Interviewer: How does a small protein hold on to a surface that mixes nonpolar side chains with positively charged lysines and arginines? That is the problem at this site on thiamine phosphate synthase from Sporomusaceae.

The target sequence is: MAELICVTQRKLCPDDFLERVSRLAQAKLQAILLREKDLGEADYEELAREVQKRCIPWGVRLIVRRYAGVARRLGVRQLHLSMEELRQAEPGALAGLQVGVSVHSVAEAAEAEHLGTAYLIAGHIYATDCKKGLQPRGLDFLSEVCRTVKMPVYAIGGVTAERVSELLVCGAAGCCVMSGVMQCSAPEEYLTKVLAKLADENL

The starting minibinder, 77 residues long, is: MNVDKMSPEEAAIALGQLAQDYGAILAPGRTAQGWFDTSSAVSRRDKRLARRLVRQLKKSERGREFLANIEDLLDER

Modelled complex:
């Protein structure tokens, strides 16, 4: 089954963030990656526990960013890192966790595989308004990443329901959504459209 | 907290958090209650708590749905 991950950015959210998380979880996407790059570990953990509560009844996985200790204390199996954080991790520090990494080149994807990651988030695939002036990496990049590594690859950056089939043809295991779902008026409807495409393309 | 008075949502959160705190991972076909009952790492108090939470969840259709969702969340995939 192709998977949908929501990557959060609470500062884009026009309404109550935790209420929005509840609406996301009720659409039964596969995971929420709590990104929130501005938070230190204590504040991040406090927020992550509130997000976890809202995910549990709906079976939605929480992916913790950066803080392995937070993942362990919450009993969350998935930890998401930058390439630099992965490179700097002590041997054994990540034991027992399913580590995912954000990659921006085929070389980074190969390096992440060599270091033993469980999945990749590859971006930025399409042009987006918040990244005007930056070149998207395109479908050729996504295809090459998917051919180069054996673990699941999720596409991020400019993903919409209409683009899902292209991503799956490249070999992606699914996709991530962030700004659109954080900013829209009806996040559950947004997710349902993407989920329907992910389900249809796997038949 | 009195488990018998919990809403389906409260019981689901409590069971899911307890299972995740213990690092529960379910093999195919295994239930959350079965995992707790057979784990040597789980205290006797928490085994009793898990049984009560599962019983509370089974009382309603909503609770049974949440229990299934939690078991999917915990599976080894």

Designer: It has to balance burying nonpolar surface against leaving charged groups with water or a partner. All the structures here are computed, as is every judgment that a mutation strengthens, weakens or maintains binding; nothing is measured.

Interviewer: What happens with Phe66 to Leu, in the binder's fourth helix?

Designer: The design ranks far lower than the start. Phe66 rests against the target's Pro57 and Trp58, and with leucine no reliable complex is predicted. A broad aromatic face probably suits those two rings better than a smaller, branched side chain.

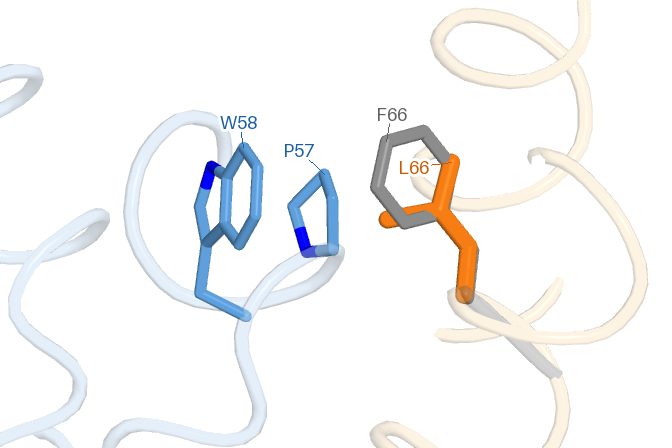
Phe66 to Leu, with the old side chain in gray, the new one in orange, and target Pro57 and Trp58 in blue. Dashes in these pictures mark polar contacts in a single prediction; the description keeps to bonds found in a majority of the models.

Interviewer: And Ala12 to Pro in the first helix, with Leu73 to Gly in the fourth?

Designer: Far lower too, with no dependable placement. Ala12 touches target Pro57, while Leu73 lies against target Ile56, Gly59 and Arg61. Proline can disrupt a helix and glycine removes the side chain, so either could be responsible.

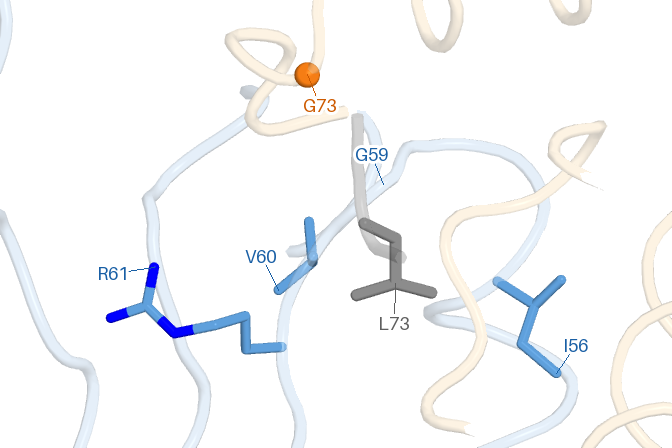
Leu73 to Gly beside target Ile56, Gly59, Val60 and Arg61.

Interviewer: What about Asp75 to Ala, in the binder's tail?

Designer: That ranks higher and becomes the running best. Both residues hydrogen-bond to target Arg77 through the backbone, so the contacts don't explain the gain.

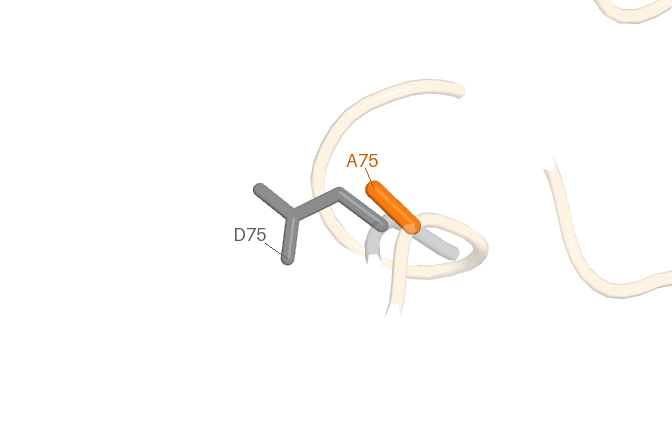
Asp75 to Ala, with no target residue near enough to be drawn.

Interviewer: With Ala75 carried forward, how does Leu73 to Gln fare?

Designer: It ranks far lower, and the binder's position becomes uncertain. Glutamine is roughly leucine's size, but its polar amide is probably a poor cover for target Ile56 and the hydrocarbon stretch of target Arg61.

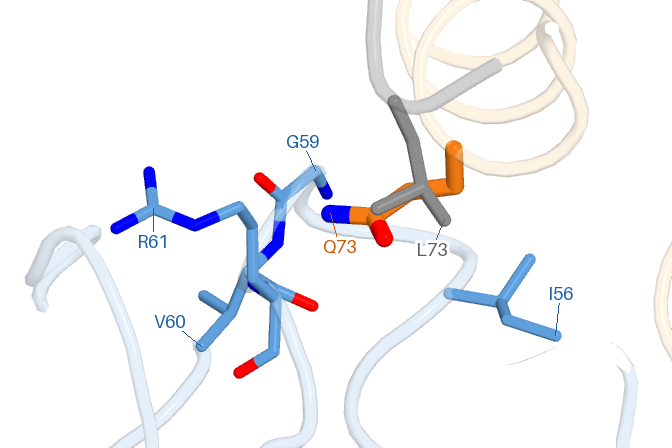
Leu73 to Gln, shown with target Ile56, Gly59, Val60 and Arg61.

Interviewer: And Asn69 to Glu, in the fourth helix?

Designer: Much lower than the running best. Asn69 hydrogen-bonds to the backbone of target Pro57 and leans on target Trp58. Glutamate's charged side chain cannot donate a hydrogen bond to a backbone carbonyl, which may be why no convincing complex emerges.

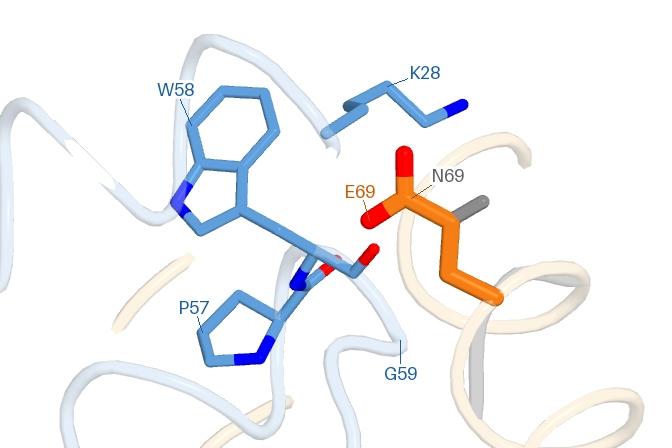
Asn69 to Glu near target Lys28, Pro57, Trp58 and Gly59.

Interviewer: What does Leu73 to Ala do?

Designer: It puts the design far lower, without a trustworthy pose. Alanine is nonpolar and favors helices, but a methyl group presumably cannot fill the space leucine occupies against target Ile56, Gly59 and Arg61.

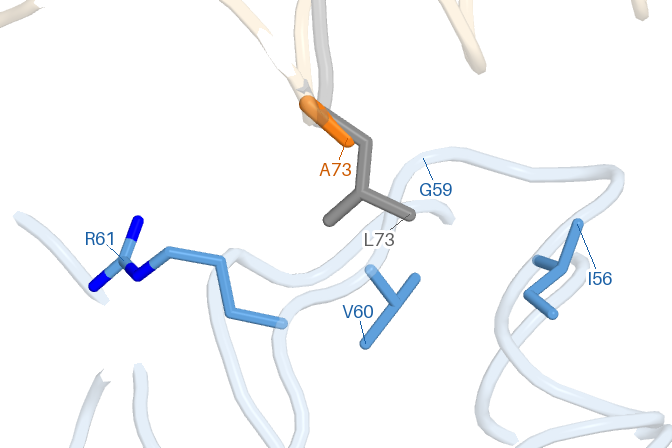
Leu73 to Ala alongside target Ile56, Gly59, Val60 and Arg61.

Interviewer: How about Ala12 to Val together with Ala75 to Glu?

Designer: The pair ranks far lower and has no settled docking. Valine may crowd target Pro57 where alanine fits. Glutamate restores a negative charge at a position whose contact with target Arg77 is through the backbone. Their effects can't be separated.

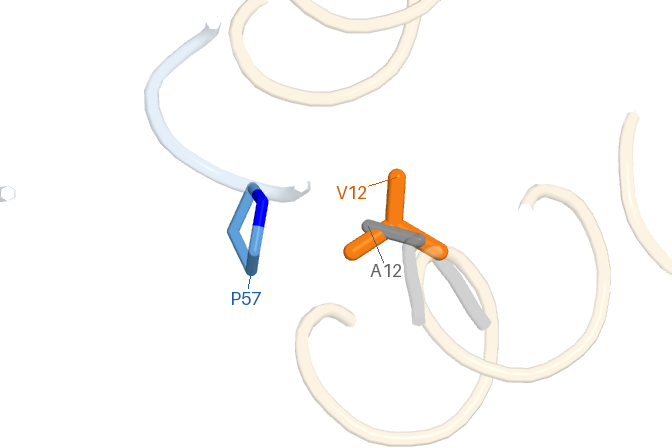
Ala12 to Val next to target Pro57.

Interviewer: What of Gln17 to Thr in the first helix, with Arg30 to Gln in a loop?

Designer: This design ranks higher, and both mutations join the running best. Gln17 lies against target Lys53, whereas Thr17 only grazes target Arg49 and Ile56. Neither residue at binder position 30 keeps a steady contact. The contacts offer no clear reason, and neither mutation can take the credit alone.

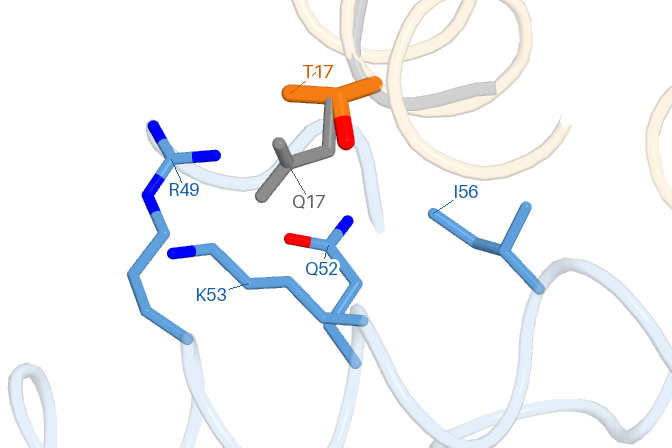
Gln17 to Thr among target Arg49, Gln52, Lys53 and Ile56.

Interviewer: And the binder's own Arg77 to Lys, at the tip of its tail?

Designer: It ranks about level, so the running best keeps arginine. That arginine rests on target Arg61, near the like charges of both Arg61 and the target's Arg77. Lysine loses the packing and stays near only Arg61. Less contact and less repulsion may cancel out.

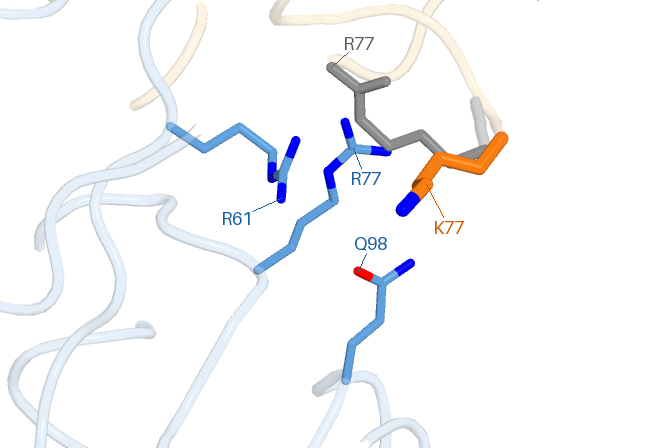
Binder Arg77 to Lys, with target Arg61, Arg77 and Gln98.

Interviewer: How does Asn69 to Glu fare with Thr17 and Gln30 present?

Designer: Again it ranks far lower, with no reliable pose. Here Asn69 hydrogen-bonds to target Lys28 as well as contacting target Pro57 and Trp58. Glutamate could in principle pair with that lysine, but this apparently cannot replace what the amide provides.

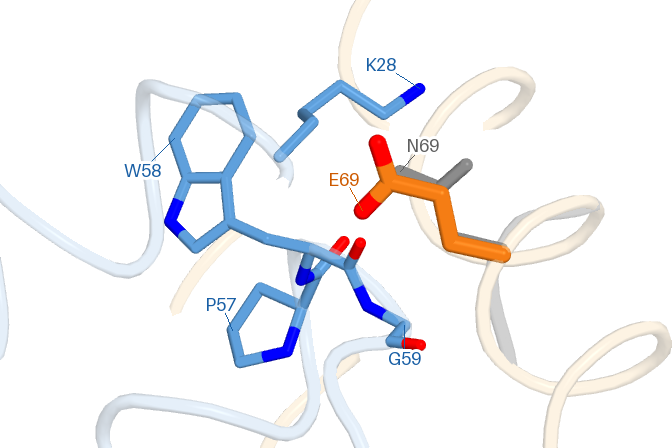
Asn69 to Glu, shown with target Lys28, Pro57, Trp58 and Gly59.

Interviewer: What about Phe66 to Ser plus Ile70 to Trp, both in the fourth helix?

Designer: Together they rank far lower, leaving the interface unresolved. Serine gives up the ring that covers target Pro57 and Trp58, and tryptophan may be too bulky where Ile70 meets target Ile56. Given the leucine result at 66, losing phenylalanine might be enough alone.

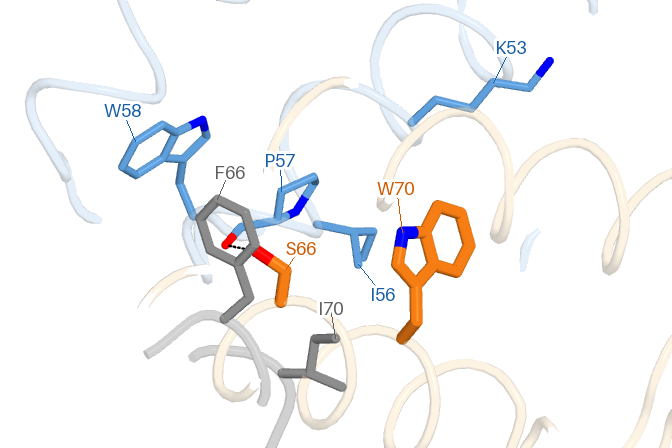
Phe66 to Ser and Ile70 to Trp, with target Lys53, Ile56, Pro57 and Trp58.

Interviewer: And Leu73 to Glu, with Glu76 to Asn in the tail?

Designer: The ranking is far lower, and no clear binding mode appears. Glu76 only brushes target Arg77, so the likelier cause is replacing leucine with a charge beside target Ile56, even with target Arg61 nearby. The pair doesn't isolate that, though.

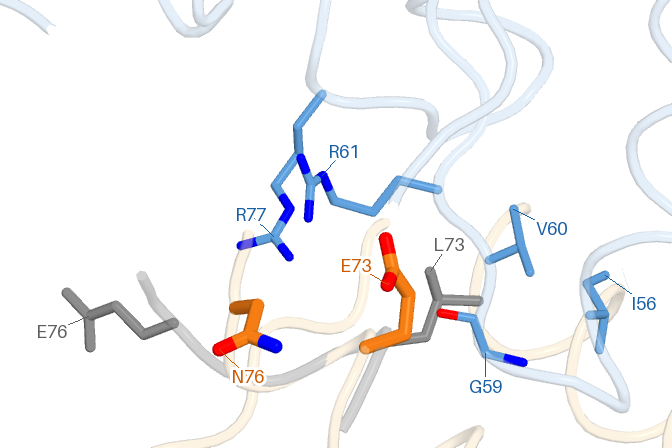
Leu73 to Glu and Glu76 to Asn, with target Ile56, Gly59, Val60, Arg61 and Arg77.

Interviewer: In the first helix, what comes of Ile13 to Gln and Thr17 to Asn?

Designer: A design that ranks far lower and can't be placed with confidence. Ile13 sits against target Lys53 and Pro57, while Thr17 has only glancing contacts with target Arg49 and Ile56. Losing isoleucine's nonpolar surface is a plausible cause, though asparagine may also weaken the helix.

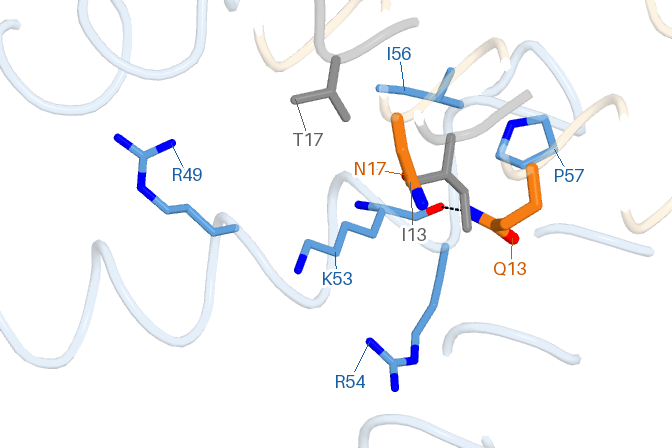
Ile13 to Gln and Thr17 to Asn near target Arg49, Lys53, Arg54, Ile56 and Pro57.

Interviewer: What does Glu76 to Pro do?

Designer: It ranks higher, giving a new running best. Proline, like glutamate, only skims target Arg77, but the binder's Arg77 gains contact with target Gln98. Proline restricts the backbone and may hold the tail in a useful shape.

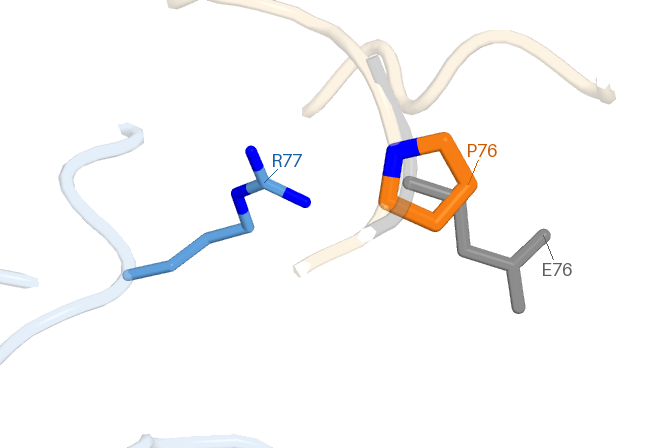
Glu76 to Pro beside target Arg77.

Interviewer: And Asn69 to Leu combined with Leu73 to Ala?

Designer: That ranks far lower, with no credible complex. Leucine's side chain cannot make Asn69's hydrogen bond to the backbone of target Pro57. But alanine at 73 is already very costly alone, so this says little about position 69.

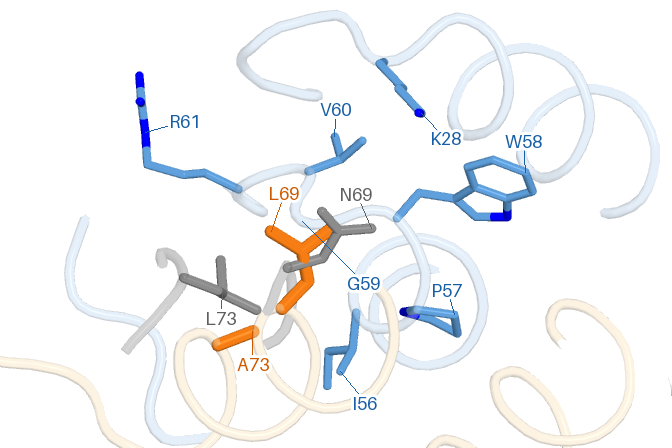
Asn69 to Leu and Leu73 to Ala, with target residues including Lys28, Ile56, Pro57, Trp58 and Arg61.

Interviewer: Which design is best overall?

Designer: The one carrying Gln17 to Thr, Arg30 to Gln, Asp75 to Ala and Glu76 to Pro. It ranks far higher than the start, and its interface is predicted with confidence.

Its sequence is: MNVDKMSPEEAAIALGTLAQDYGAILAPGQTAQGWFDTSSAVSRRDKRLARRLVRQLKKSERGREFLANIEDLLAPR

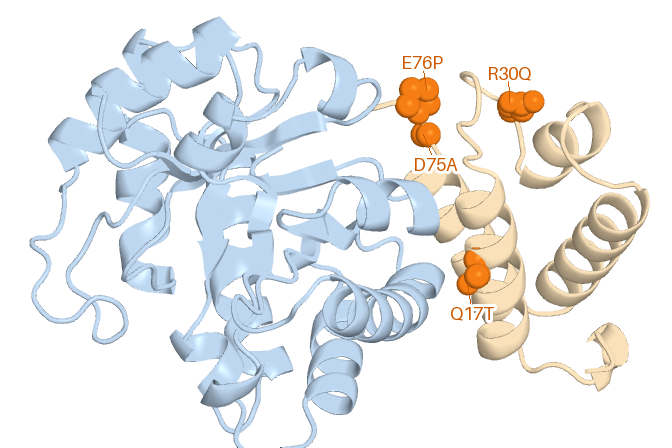
The whole final complex, with the target in pale blue, the binder in pale orange, and side chains that differ from the start as orange spheres.

Interviewer: So what does this target want from a binder?

Designer: The predictions favor close nonpolar cover over the target's Ile56, Pro57 and Trp58. Single mutations make the strongest case for three binder residues: aromatic Phe66, full-sized hydrophobic Leu73, and Asn69 with its hydrogen-bonding amide. Small Ala12 and nonpolar Ile13 and Ile70 complete the patch, though they are changed only in pairs.

Around it, the final model has binder Gln20 hydrogen-bonding to target Gln52, Asp21 forming a salt bridge with target Arg49, and Ile25 against target Arg77. In the tail, the predictions prefer alanine at 75 and proline at 76 to the original acids, despite the target's nearby positive charges. They argue against shrinking Phe66 or Leu73, making position 73 polar, or putting glutamate at 69.